Researcher: The target is a bacterial GIY-YIG domain-containing protein: MWLVYIVECADKSLYTGVTSDLEKRMAAHAAGKGAKYTKPRRPLILRYTETVASRGDALRREAAIKSLNRSGKLTLIDSYKQQAVSLT

The starting design is a 66-residue minibinder: SAAYRRDQAIRKLFAHANVLVDKYRASGGKLDPEALEKKLREIGKLLGASPKSIETIVENLRLALQ

Computed backbone of the complex, before any changes:
Amino acid sequence: MWLVYIVECADKSLYTGVTSDLEKRMAAHAAGKGAKYTKPRRPLILRYTETVASRGDALRREAAIKSLNRSGKLTLIDSYKQQAVSLT
Amino acid sequence: SAAYRRDQAIRKLFAHANVLVDKYRASGGKLDPEALEKKLREIGKLLGASPKSIETIVENLRLALQ
Repeated sequence: MWLVYIVECADKSLYTGVTSDLEKRMAAHAAGKGAKYTKPRRPLILRYTETVASRGDALRREAAIKSLNRSGKLTLIDSYKQQAVSLT
Repeated sequence: SAAYRRDQAIRKLFAHANVLVDKYRASGGKLDPEALEKKLREIGKLLGASPKSIETIVENLRLALQ
């Protein structure tokens, strides 16, 4: 199972990545072992996840999300919060 | 599969942590951080996340509330 995710960095910038293990990837980011961009910009807040069927699909979706402006990324983040509120 | 269900519980717990960060910020930092952490632990237990996963995600919340 593959995920595309967005994290908010300490400087409020948004970083998009892909992973097959969300918990492990977030722990790596927190330990400064995640990515060059995020290491000096800790702490990180996970703002968005999206499940994708394959690694190839995840890479294509990552590229699509990276091409969005900040407003587009914030729209995705808002939709993710609505999913958390839906508990049924 | 068990792996799928574990991943979904973790995704949902992170999503709840995200909501709690937003509530804290909207309050201007006036909500009690310890109460938010306790709430996230309760949600993690309800979702069936492991104790280790819950504490990892709660630590992430704690850092974000500093």

Where does it sit?

Modeller: All structures and outcomes here are computed rather than measured, so real binding may differ. The binder's first helix lies across the target's nonpolar L22, M26 and L46, beside a target helix carrying Y80, K81 and A84. The target's E8, E23 and R47 add charge to the site. The binder's third helix reaches target E23, P43 and I45.

Researcher: The starting design is our template. Binder R6, in the first helix, forms a salt bridge with target E23. Would R to Q at position 6 hurt the predicted grip?

Modeller: No, binding is expected to hold steady, and the template stays. Q6 has no lasting target contact, which suggests the bridge contributes little.

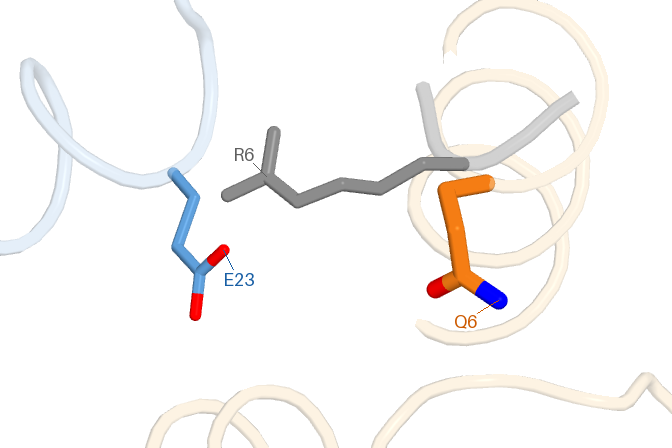
R to Q at position 6 beside target E23, with the old side chain gray, the new one orange and target residues blue. Only one of the repeated predictions is pictured each time, with dashes for its possible hydrogen bonds; some don't hold up in repeat predictions, and the text doesn't count them.

Researcher: Binder R25, in the first helix, pairs with target E8 near the positive K12 and R47, while A64, in the third, rests on target I45. Would R to K at position 25 with A to S at position 64 count as affinity-maturing?

Modeller: No, predicted affinity erodes, so neither is kept. The variant has no reliable placement from which to read contacts. Lysine may replace arginine's broad charged group poorly, or serine may be too polar for I45.

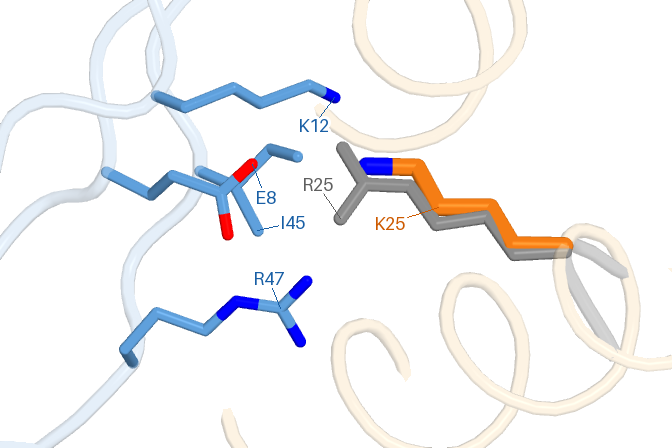
R to K at position 25, overlaid on the template's pose, with target E8, K12, I45 and R47.

Researcher: In the first helix, H16 hydrogen bonds to the backbone of target A84 and touches target L87. Is H to N at position 16 neutral?

Modeller: No, it is predicted to be beneficial, and this variant becomes the template. N16 simply lies against A84. A smaller side chain may fit more easily, though the contacts alone don't explain the gain.

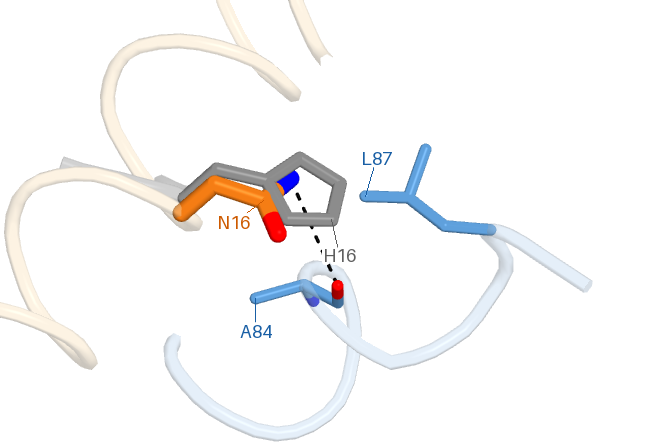
H to N at position 16, with target A84 and L87.

Researcher: Further along, binder V21 grazes target I45 and R47, and D22 forms salt bridges with target R47 and K81. How is modelled binding affected by V to M at position 21 with D to N at position 22?

Modeller: Very negatively, in the prediction, so the template stands. M21 sits against I45, but N22 only brushes R47 and K81, and binder V19 loses target K81. Removing the negative charge between two positive side chains is the likely cause, although the mutations aren't separated.

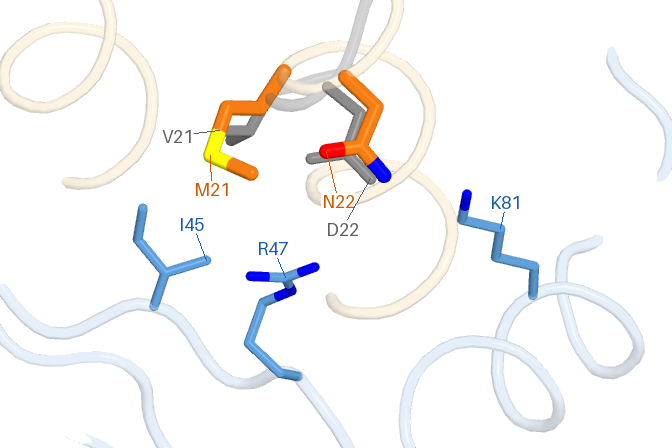
V to M at position 21 and D to N at position 22, with target I45, R47 and K81.

Researcher: F14, in the first helix, nestles against target L22, M26 and L46, and L63, in the third, skims target P43. What does F to Y at position 14 with L to A at position 63 do to predicted affinity?

Modeller: It is predicted to raise it greatly, and both enter the template. Y14 keeps L22 and L46 and trades M26 for target Y80. A63 settles on P43, and binder N60 gains a hydrogen bond to the backbone of target L44. Tyrosine preserves the aromatic ring, while alanine may let the third helix approach more closely. Neither can take the credit alone.

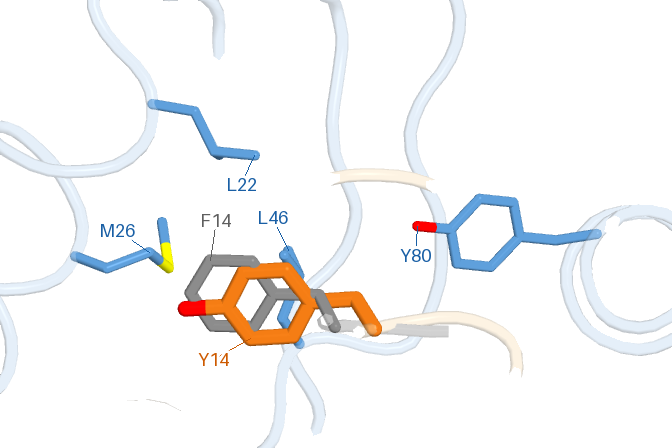
F to Y at position 14, with target L22, M26, L46 and Y80.

Researcher: Binder N18, in the first helix, hydrogen bonds to the target's L46 backbone and R47, and leans on R47 and K81. Would N to S at position 18 loosen the modelled grip?

Modeller: No, it is expected to improve it, and the template takes S18. Serine hydrogen bonds to R47, with a backbone bond as well. Binder A15 gains a backbone hydrogen bond to target Y80, R11 gains packing with target L3 while losing it with T51, and Y14 returns from Y80 to M26. A shorter polar residue may let the helix seat better.

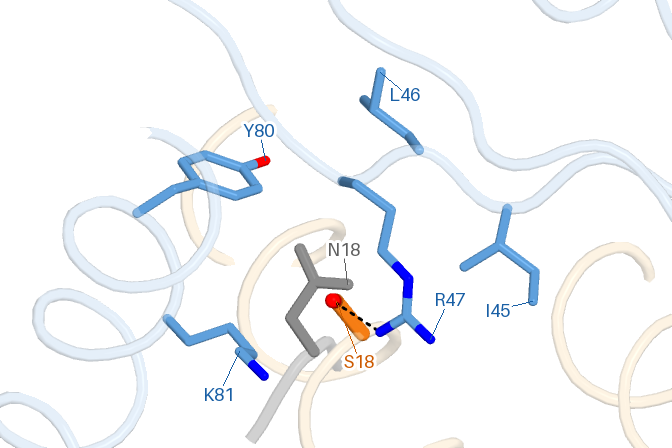
N to S at position 18, with target L46, R47, Y80 and K81.

Researcher: K38, in the binder's second helix, has no persistent target contact. Would K to E at position 38 be an affinity-maturing mutation?

Modeller: No, computed affinity stays flat, and K38 remains. E38 doesn't engage the target either, which probably explains why reversing the charge is tolerated.

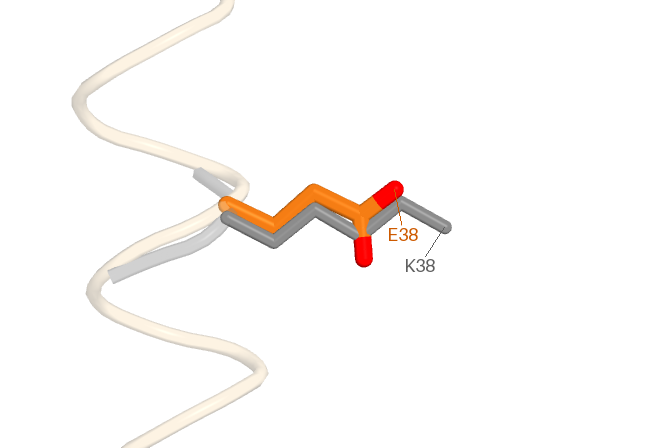
K to E at position 38, with no target residue near enough to draw.

Researcher: In the first helix, D7 touches target M1, and K12 just reaches target L87. Is D to Q at position 7 with K to L at position 12 neutral?

Modeller: Yes, it is predicted to be neutral, and neither is adopted. Q7 meets target L3 and L12 meets target Q83, while binder R11 loses L3 and A15 loses target A84. The gains and losses may cancel.

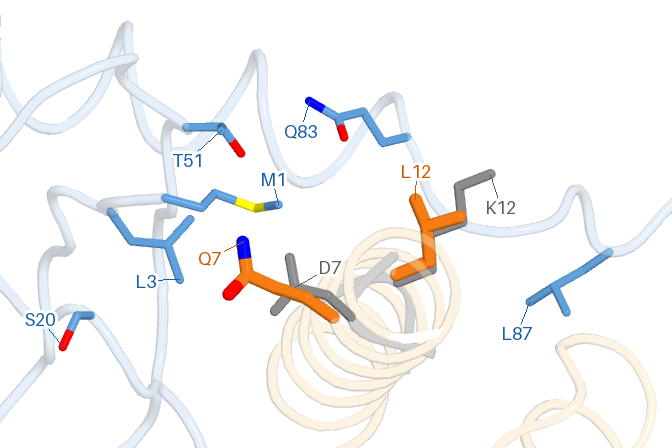
D to Q at position 7 and K to L at position 12, with target M1, L3, Q83 and L87.

Researcher: Binder Y14 covers target L22, M26 and L46. Its neighbour A15 fits against target Y80 and A84, with a backbone hydrogen bond to Y80. How does modelled binding respond to Y to V at position 14 with A to W at position 15?

Modeller: It is predicted to fall sharply, so the template is unchanged. V14 touches target L46 and Y80, and W15 lies on target K81 and A84. The binder shifts, and its I10, R11 and N16 all lose packing. Valine probably underfills the nonpolar patch while tryptophan crowds a tight spot, but their shares are unknown.

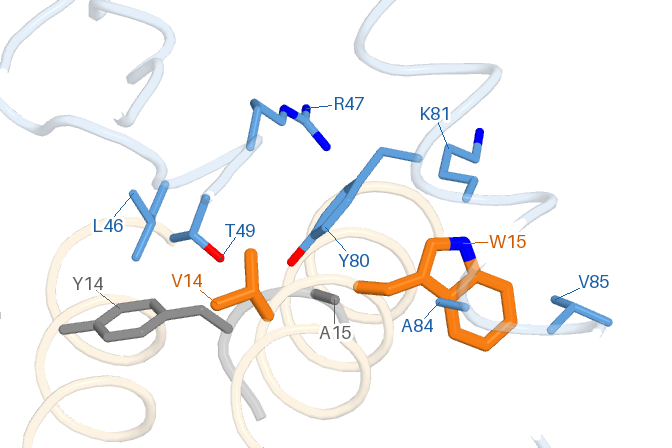
Y to V at position 14 and A to W at position 15, with target L46, Y80, K81 and A84.

Researcher: Binder R25 still bridges to target E8, close to target K12 and R47. What does R to D at position 25 do to computed affinity?

Modeller: It is predicted to lower it greatly, so R25 stays. No dependable pose emerges. Aspartate might seem suited to the two positive neighbours, but it is short and probably repels E8, suggesting that this pairing matters more.

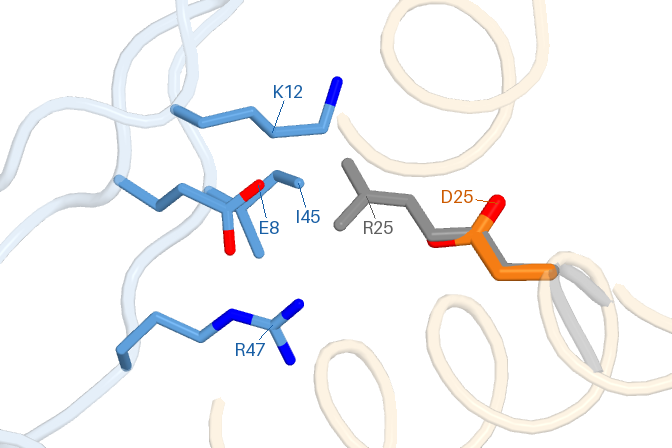
R to D at position 25, overlaid on the template's pose, with target E8, K12, I45 and R47.

Researcher: In the first helix, R11 touches target L3, hydrogen bonds to T49 and makes a backbone hydrogen bond to Y80. Binder V21 rests on target I45. Would R to L at position 11 with V to M at position 21 hurt the predicted grip?

Modeller: Yes, binding is expected to weaken, and both are set aside. L11 keeps L3 and the backbone bond but only packs against T49, while M21 keeps I45. Losing arginine's hydrogen bond is a plausible cause. However, M21 appears in both this variant and the unfavorable N22 one, so it may contribute.

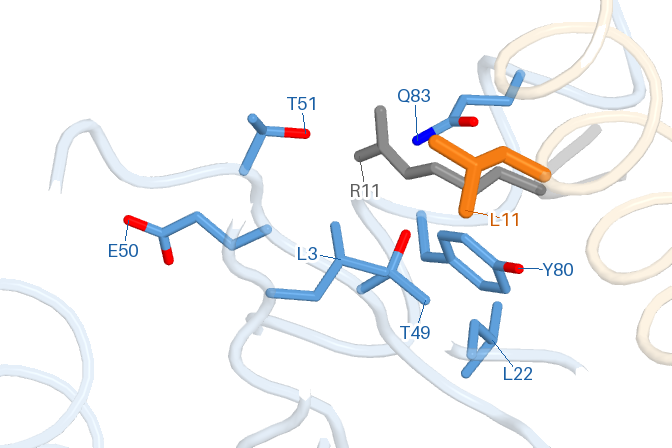
R to L at position 11, with target L3, T49, T51 and Y80.

Researcher: Binder D7 lies against target M1. Would D to Q at position 7, by itself, be considered affinity-maturing?

Modeller: No, predicted affinity is about level, and D7 stays. Q7 touches target M1 and L3, and binder R11 adds packing with target T49. As with the earlier Q7 variant, the charge here seems to matter little.

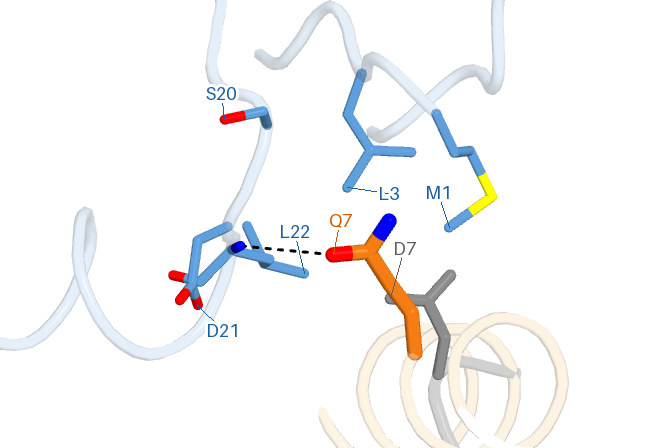
D to Q at position 7, with target M1 and L3.

Researcher: Binder R11 contacts target L3, T49 and Y80, and R25 pairs with target E8. Is R to P at position 11 with R to P at position 25 neutral?

Modeller: No, it is predicted to be severely detrimental, and the template holds. The binder cannot be placed with confidence. Proline lacks the backbone hydrogen a helix needs, so these mutations probably distort the first helix as well as removing both arginines' interactions.

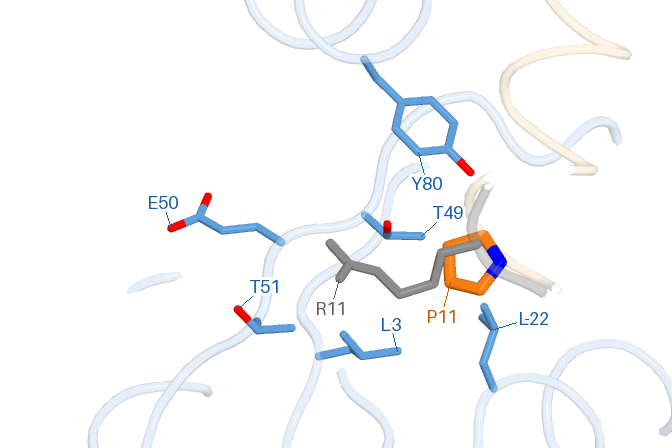
R to P at position 11, overlaid on the template's pose, with target L3, T49 and Y80.

Researcher: I43, in the binder's second helix, makes no stable contact with the target. How is predicted binding affected by I to R at position 43?

Modeller: Hardly at all in the prediction, so I43 is retained. R43 finds no regular partner either, presumably because it lies outside the main interface.

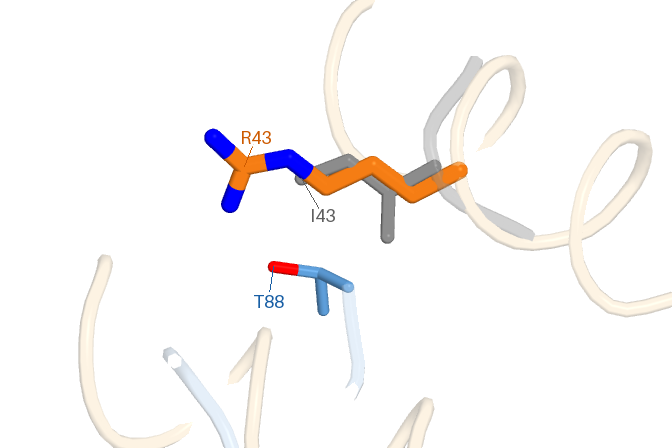
I to R at position 43, with target T88.

Researcher: Binder Y14 sits on target L22, M26 and L46, and A63 on target P43. What does Y to E at position 14 with A to G at position 63 do to modelled affinity?

Modeller: It is expected to lower it steeply, and neither is carried forward. The pose is too uncertain to show contacts. Glutamate would put a charge on a nonpolar patch, while glycine removes a methyl group and tends to loosen helices. Either could be responsible.

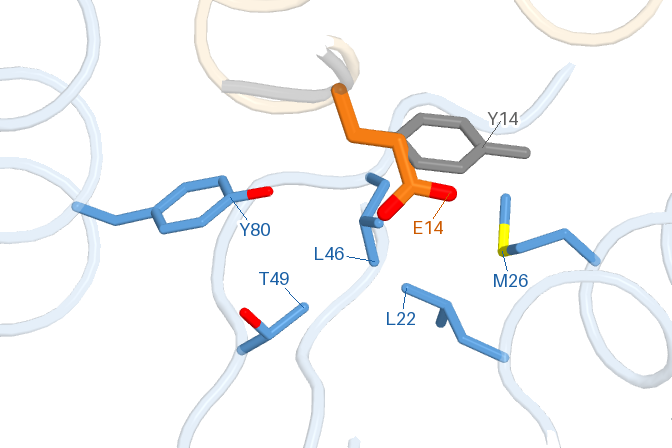
Y to E at position 14, overlaid on the template's pose, with target L22, M26 and L46.

Researcher: Binder A15 tucks against target Y80 and A84, with a backbone hydrogen bond to Y80. Would A to E at position 15 hurt the computed grip?

Modeller: Yes, predicted binding weakens, so A15 stays. E15 still touches both residues and hydrogen bonds to Y80, but binder R11 loses its backbone bond to Y80, Y14 loses target L22, and N16 loses A84. The larger, charged side chain seems to unsettle its neighbours.

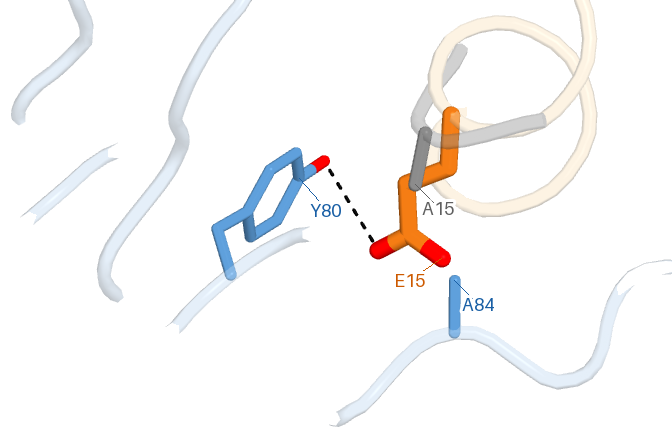
A to E at position 15, with target Y80 and A84.

Researcher: Which design ranks best overall?

Modeller: The template carrying F to Y at position 14, H to N at position 16, N to S at position 18 and L to A at position 63. It is predicted to bind far better than the start, with a confidently modelled interface.

Its sequence is: SAAYRRDQAIRKLYANASVLVDKYRASGGKLDPEALEKKLREIGKLLGASPKSIETIVENLRAALQ

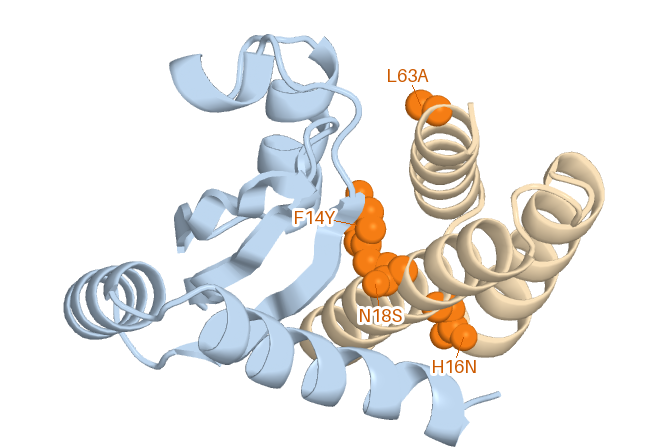
The whole final complex, with the target pale blue, the binder pale orange and side chains that differ from the start as orange spheres.

Researcher: What does this target want from a binder?

Modeller: The predictions favor an unbroken first helix carrying most of the interface. It presents an aromatic residue at 14 to target L22, M26 and L46, a small alanine at 15 to target Y80 and A84, and compact polar residues at 16 and 18, asparagine and serine. Charged residues flank these: R11 hydrogen bonding to target T49, D22 pairing with target R47 and K81, and R25 with target E8. On the third helix, alanines at 63 and 64 appear to suit target P43 and I45. The preferences at 11, 14, 22, 63 and 64 rest on paired mutations and are less certain.

The predictions argue against bulk or negative charge at 15, aspartate at 25 and, more tentatively, a small or charged residue at 14, a neutral one at 22 and proline in the first helix. The mutations at binder positions 6, 7, 12, 38 and 43 make little predicted difference.